Our target was ribose-phosphate pyrophosphokinase 1 from Archaeoglobus fulgidus, an enzyme that supplies a precursor for nucleotide synthesis. The site was a patchwork of helices, strands and loops, offering hydrophobic side chains, exposed backbone and several acidic residues.

Here is the target sequence: MVILVGGTNGLMALKVAKISGLPLCYSHVDRYPDGEKYFRFASNIDGEDVVIFNSMHPNPDEIIFETLLIAETAYSNGARSVTCVFPYFAYARSLDTVKGEALPIKTVVKVLKAAGVKKIITVDFHLQENVFGVEHVDLTGMEKLAEYCLEEFSDSFTVLAPDEKAAFWAEKFAAKANCDVVALRKIRIDAENVIIDDLRTGVEGDVVIVDDIVSTGGTVCQAARIAKRAGARRVFVACTHAILARDAMMRILESGIEDIVSTDTILSPVSHVSVADVIASALS

And here is the starting design, a 112-residue helical minibinder: SPEDKIEELLQLIEKLIDRIEKLAEKIKGDPRELLKEIYELAEAIWRLFDELLKLGNPDIAEEVLQLAEAIMDLMEEIYRLLRQGSPEKLRDKIKRLAELIQTLADKLEQLS

Structure prediction before any mutation:
Amino acid sequence: MVILVGGTNGLMALKVAKISGLPLCYSHVDRYPDGEKYFRFASNIDGEDVVIFNSMHPNPDEIIFETLLIAETAYSNGARSVTCVFPYFAYARSLDTVKGEALPIKTVVKVLKAAGVKKIITVDFHLQENVFGVEHVDLTGMEKLAEYCLEEFSDSFTVLAPDEKAAFWAEKFAAKANCDVVALRKIRIDAENVIIDDLRTGVEGDVVIVDDIVSTGGTVCQAARIAKRAGARRVFVACTHAILARDAMMRILESGIEDIVSTDTILSPVSHVSVADVIASALS
Amino acid sequence: SPEDKIEELLQLIEKLIDRIEKLAEKIKGDPRELLKEIYELAEAIWRLFDELLKLGNPDIAEEVLQLAEAIMDLMEEIYRLLRQGSPEKLRDKIKRLAELIQTLADKLEQLS
Repeated sequence: MVILVGGTNGLMALKVAKISGLPLCYSHVDRYPDGEKYFRFASNIDGEDVVIFNSMHPNPDEIIFETLLIAETAYSNGARSVTCVFPYFAYARSLDTVKGEALPIKTVVKVLKAAGVKKIITVDFHLQENVFGVEHVDLTGMEKLAEYCLEEFSDSFTVLAPDEKAAFWAEKFAAKANCDVVALRKIRIDAENVIIDDLRTGVEGDVVIVDDIVSTGGTVCQAARIAKRAGARRVFVACTHAILARDAMMRILESGIEDIVSTDTILSPVSHVSVADVIASALS
Repeated sequence: SPEDKIEELLQLIEKLIDRIEKLAEKIKGDPRELLKEIYELAEAIWRLFDELLKLGNPDIAEEVLQLAEAIMDLMEEIYRLLRQGSPEKLRDKIKRLAELIQTLADKLEQLS
């Protein structure tokens, strides 16, 4: 088993190789003058089980195509198998569509299978089910995030899930932190709009809002306002995947959120919690 | 070409460091503007790591691994100091970051 370092979030591949003791293989990735992607293995991978790291952010379409190109090239050069680690897996927003709407996760899964990907490893996959039709291992960063929050944010807090779906991750976090969980309920206004219902009980002391993904920050800012109205002293955010549009950090800070932390599935100024050890353990 | 993108990223990082140093010289600099510039700097550095690793050079990959922990730890310290409202204390950390990036740039020339 060899770890390819030439994908996106190659720092994660390096960290995982160092922790696991697995050998590295190298590649050259470039573009032709017309913009077509170029790929070549720079290491001999004949007879090897190749592990590809490709976090699907910020350019998910390019990264998906790159993954397909690498997987096919690995098999053409004698690879025995291809495993893909997607620390962040894009296009996992929903399985529900309206008439005429694309379901991109179905397309992505189909092409990954066609490229011969045998196993997929993710961290806190948003859909919480196996949609891949191949072996899928979903890991969690929630225990590592909980440890960080206890050490760096507060030694005592309540966990707040911004909706019932987020409760899945919030419960994992809270089990490690040995604390209570409160879940907010979203009220659907129409097909495209939801709001978060007020808390039915008070909250005292510090609160950590927990979710898998923070993108624009709107949901966590709304949850923070609700927690403050319910009596919270300080409000923090912990998430696995901090997508954070440029203005999301400003919005979060202006909302009165004390601090935010994420894992390194997406690198950012707040990606202080590494999941490299969790991923390394899954490859052993 | 990856070499052209790497040069662009190094130039961008140098400009971001200079802007951040100037903002941090103010006694009461605007922490929101500093936060925005720190976010952009971090993105540029991590993009630089990815482009370097795409070159397929084991010696470059070793340099990235050796410096990445120090650079990441330093970015965390810078973020925390900014959150504490201590932009004056940022100056030494930003200077150290500039030195680490320059060390990486110098080693890249030696390996090319």

The binder's second and third helices lay across target Leu14, Pro269 and Met250, while the turn between them met the target strand around Ser27 and Val29. Every verdict on binding here was computed from predicted structures, not measured.

## Mutant 1

We began with E43M, Y79F and R80Q, which together were expected to enhance affinity. Binder Glu43 had made no lasting contact, whereas methionine rested against target Ser268. Binder Tyr79 had touched target Met249 and Val270 and hydrogen-bonded to Asp259; phenylalanine settled on Pro269 instead. Binder Gln80 gave up the arginine's hydrogen bond to target Tyr148.

Nonpolar packing may have outweighed the lost hydrogen bonds, though no single mutation could take the credit. All three were carried forward.

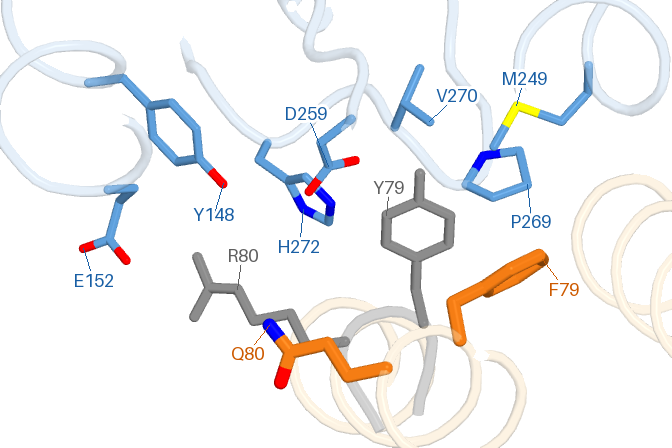
Y79F and R80Q near target Tyr148, Met249, Asp259 and Pro269, with old side chains gray, new ones orange and target residues blue. Only one of the repeated predictions is pictured each time, with dashes for its possible hydrogen bonds; only those that persist from model to model count as bonds in the text.

## Mutant 2

The pair M43E and W46Y was predicted to be neutral. Binder position 43 lost its hold on target Ser268, while Tyr46 covered target Leu267 and Ser268 as tryptophan had, suggesting that a smaller ring sufficed. Neither mutation was kept.

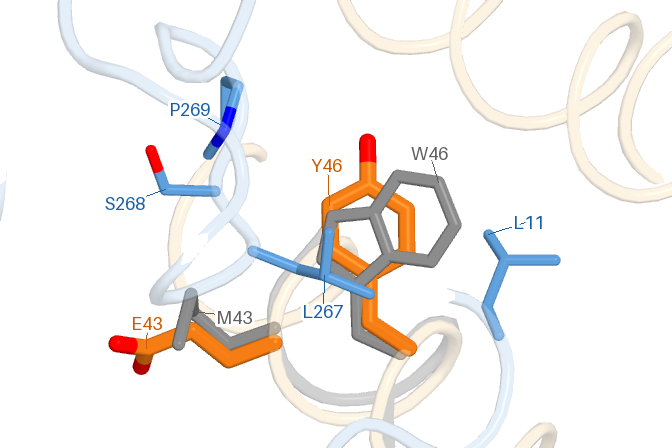
W46Y and M43E beside target Leu267, Ser268 and Pro269.

## Mutant 3

With M75L alone, the design was about as likely to bind, by the model. Neither side chain engaged the target steadily, which probably explained the indifference. Mutant 1 remained the best design so far.

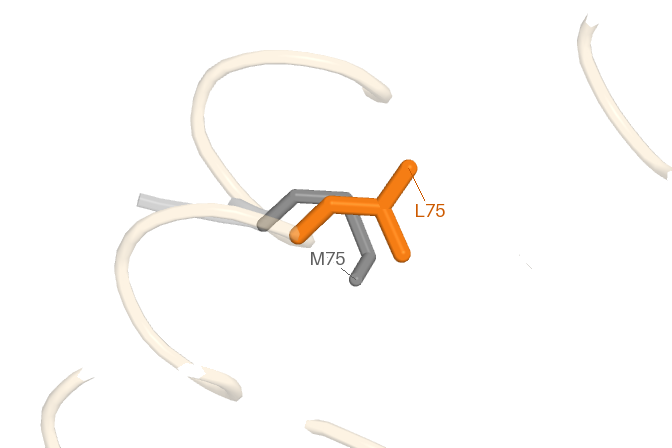
M75L, with no target residue near enough to draw.

## Mutant 4

Combining W46Y, M72L and M75L matched the best design so far in silico. Binder Tyr46 added a hydrogen bond to the backbone of target Ser268. Meanwhile, binder Met72 had leaned on target Ser271 and His272, but leucine only grazed Leu11, and binder Leu75 stayed uninvolved. Gain and loss may have cancelled, and the set was dropped.

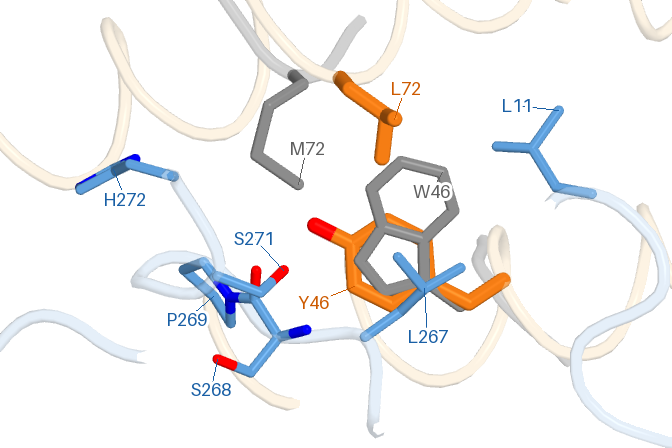
W46Y and M72L with target Leu11, Leu267, Ser268, Ser271 and His272.

## Mutant 5

Next came F79Y, Q80R and L82A, expected to leave affinity about unchanged. The binder's ring at 79 moved from target Pro269 to Met249 and Leu253, while binder positions 80 and 82 had no regular partner before or after. Either aromatic ring apparently found a hydrophobic resting place. We stayed with mutant 1.

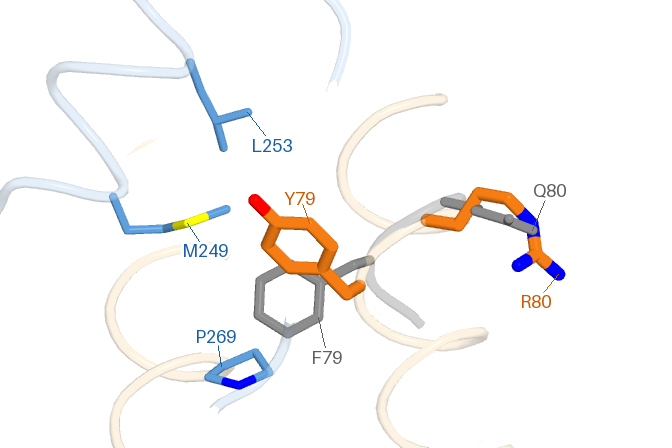
F79Y and Q80R with target Met249, Leu253 and Pro269.

## Mutant 6

On its own, W46Y slightly outperformed the best design so far in silico. Tyrosine lay against target Leu267 and Ser268, just as tryptophan had. Elsewhere, binder Glu76 gained a hydrogen bond to target His272 and binder Phe79 reached target Met249, but other packing was lost. The contacts offered no clear explanation for this small gain. W46Y was carried forward.

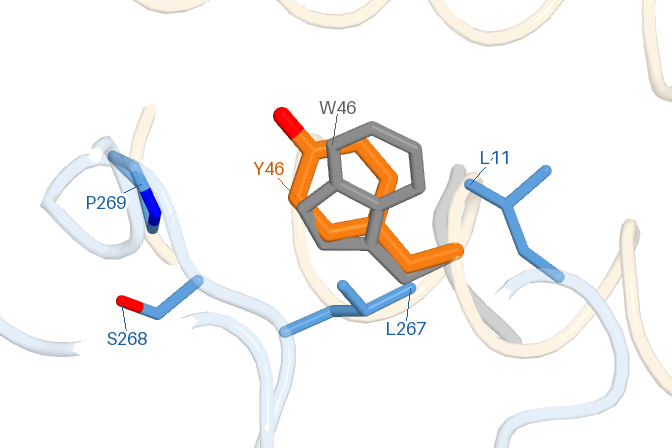
W46Y alongside target Leu11, Leu267, Ser268 and Pro269.

## Mutant 7

Together, K36W, Y39I and P58N were predicted to be deleterious. Binder Trp36 extended beyond target Met250 to Arg246 and Asp247, and binder Asn58 kept proline's contact with target Tyr26 while adding a hydrogen bond. But where binder Tyr39 had spanned target Leu244, Met249 and Pro269, isoleucine reached only Met249. Salt bridges to target Asp30 and Glu254 also disappeared.

Trading a broad ring for a short, branched side chain was a plausible cause, although Y39I was not tested alone. The set was discarded.

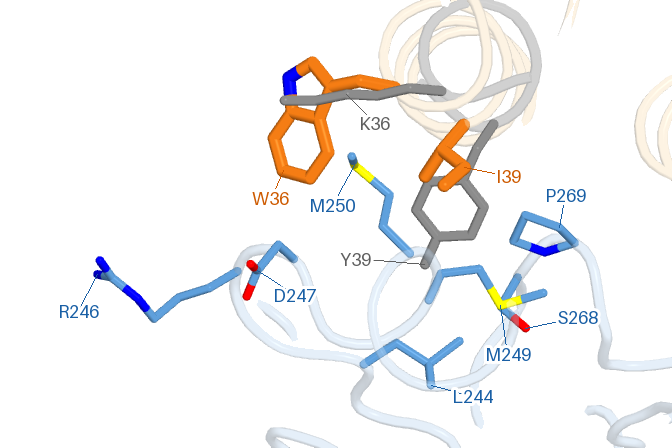
Y39I and K36W among target Leu244, Arg246, Met249, Met250 and Pro269.

## Mutant 8

L53Q with P58Y made the design far less likely to bind, by the model. Binder Leu53 had nestled among target Val5, Gly10 and Leu14; glutamine retained only Val5. Binder Tyr58 spread beyond proline's partner, target Tyr26, onto Val5, Leu14 and Leu24, and the whole binder shifted.

A polar amide probably suited this hydrophobic patch poorly, since burying it costs hydrogen bonds to water, but this pair alone could not assign blame. Mutant 6 remained the best design so far.

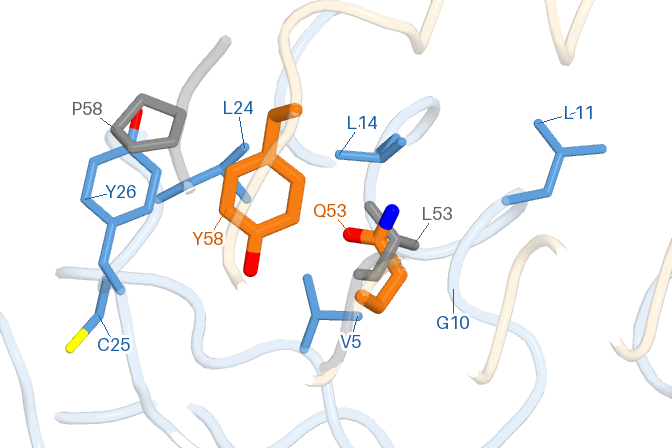
L53Q and P58Y with target Val5, Gly10, Leu14, Leu24 and Tyr26.

## Mutant 9

The combination of K36M, M75L and L82A was expected to enhance affinity slightly. Binder Met36 touched target Met250 as lysine had, only without the charge, and binder positions 75 and 82 still had no stable target partner. The unchanged contacts left the gain unexplained. All three mutations were carried forward.

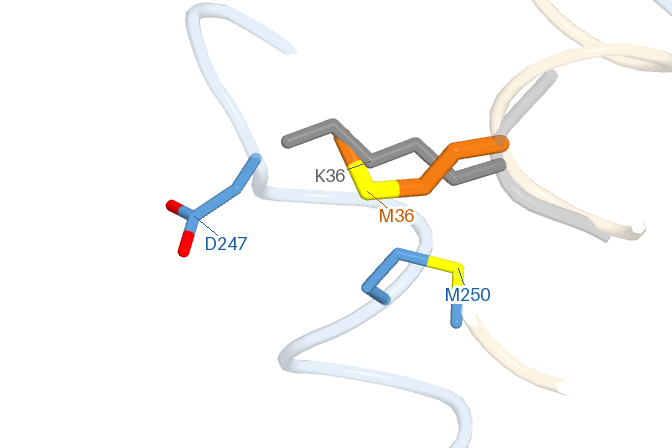
K36M next to target Asp247 and Met250.

## Mutant 10

The single mutation E76H was predicted to be neutral. Histidine preserved glutamate's packing and hydrogen bond with target His272, while letting go of Pro269. A hydrogen-bonding partner seemed enough here, with or without negative charge. The binder kept Glu76.

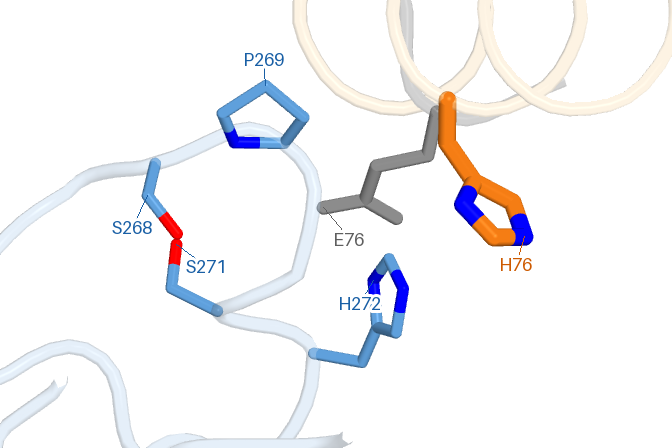
E76H near target Pro269, Ser271 and His272.

## Mutant 11

K15E and M43E together performed on a par with mutant 9 in silico. Binder position 15 made no persistent contact with either charge, and Glu43 surrendered methionine's packing against target Leu267 and Ser268. That packing therefore looked dispensable, at least in this combination. Neither mutation was adopted.

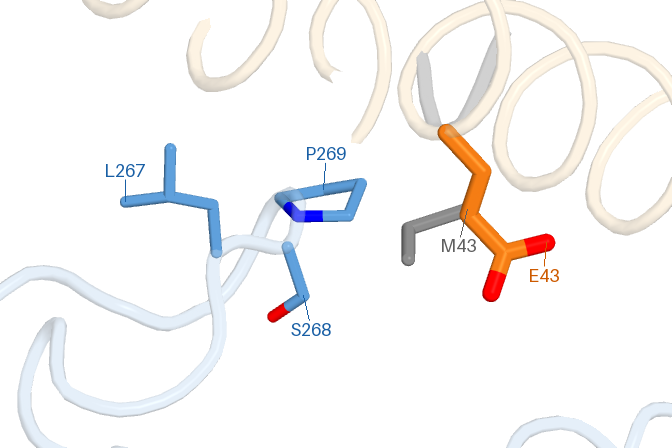
M43E beside target Leu267, Ser268 and Pro269.

## Mutant 12

Tried alone, P58Y was expected to have little effect on affinity. Tyrosine maintained proline's contact with target Tyr26 and added a hydrogen bond to target Ser43. It was not kept, but it taught us something: the large loss in mutant 8 probably came from L53Q, alone or through the pairing, although the two backgrounds differed a little.

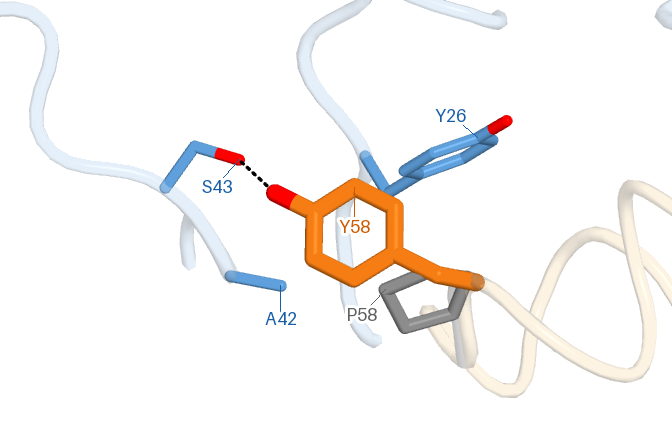
P58Y with target Tyr26, Ala42 and Ser43.

## Mutant 13

With K15E and M36K, the design was no more or less likely to bind, by the model. Binder Glu15 again found no steady partner. The restored Lys36 still lay on target Met250 and formed a salt bridge with Asp247, so methionine did not appear essential there. Mutant 9 stayed in place.

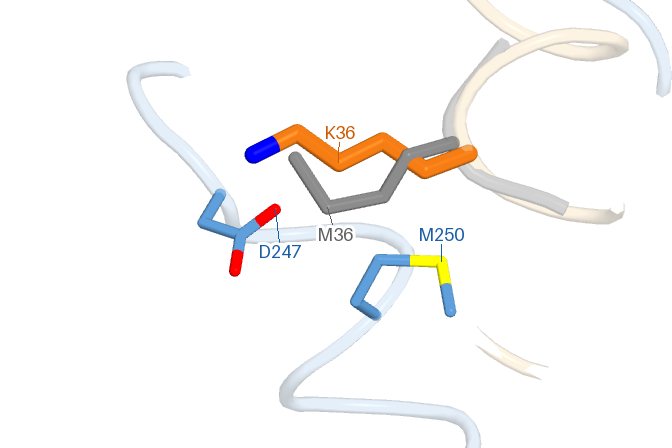
M36K near target Asp247 and Met250.

## Mutant 14

Pairing M36K with M72L was predicted to be neutral. Binder Met36 had rested on target Met250, whereas lysine this time only brushed it and Asp247. Binder position 72 exchanged glancing contacts with target Leu11, Leu267 and Ser271 for similarly faint ones with Leu11 and Lys15. Both positions seemed tolerant, and neither mutation was retained.

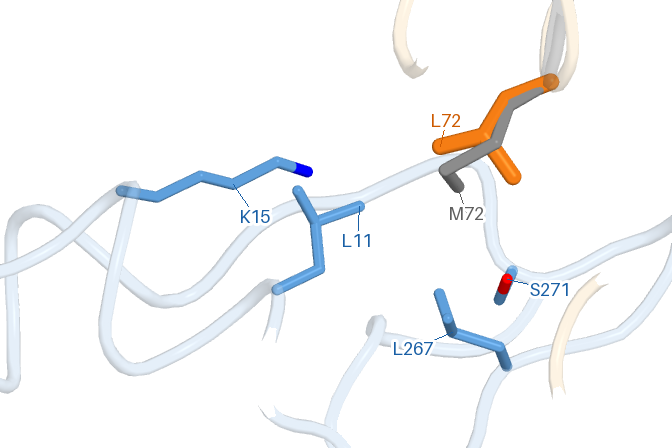
M72L with target Leu11, Lys15, Leu267 and Ser271.

## The design and its lessons

The overall best was mutant 9, which far outperformed the start in silico and had a confidently predicted interface. It carried K36M, E43M, W46Y, M75L, Y79F, R80Q and L82A.

Here is its sequence: SPEDKIEELLQLIEKLIDRIEKLAEKIKGDPRELLMEIYELAMAIYRLFDELLKLGNPDIAEEVLQLAEAIMDLLEEIFQLARQGSPEKLRDKIKRLAELIQTLADKLEQLS

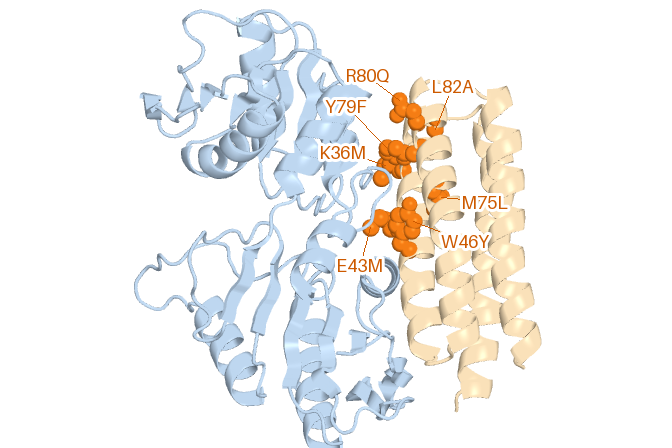
The whole final complex, with the target pale blue, the binder pale orange and side chains that differ from the start as orange spheres.

So what did this target want? The predictions favored hydrophobic coverage at both ends of the site. At one end, that meant leucine at binder position 53, against target Val5, Gly10 and Leu14. At the other, it meant aromatic rings at binder positions 39, 46 and 79, around target Met249 and the loop from Leu267 to Pro269, with tyrosine slightly preferred to tryptophan at 46. The binder's methionines at 36 and 43 arrived in favorable combinations, but neither appeared indispensable.

Polar contacts completed the modelled interface. Binder Asp50, Lys54 and Gly56 hydrogen-bonded to the target's loop and strand, and binder Arg83 paired with target Asp259, although no mutation tested these. Binder position 76 accepted glutamate or histidine opposite target His272.

The predictions argued against a polar residue at binder position 53 and, more tentatively, against losing the ring at 39. They favored preserving that packing over adding hydrogen bonds or salt bridges, which repeatedly appeared without any gain in expected affinity.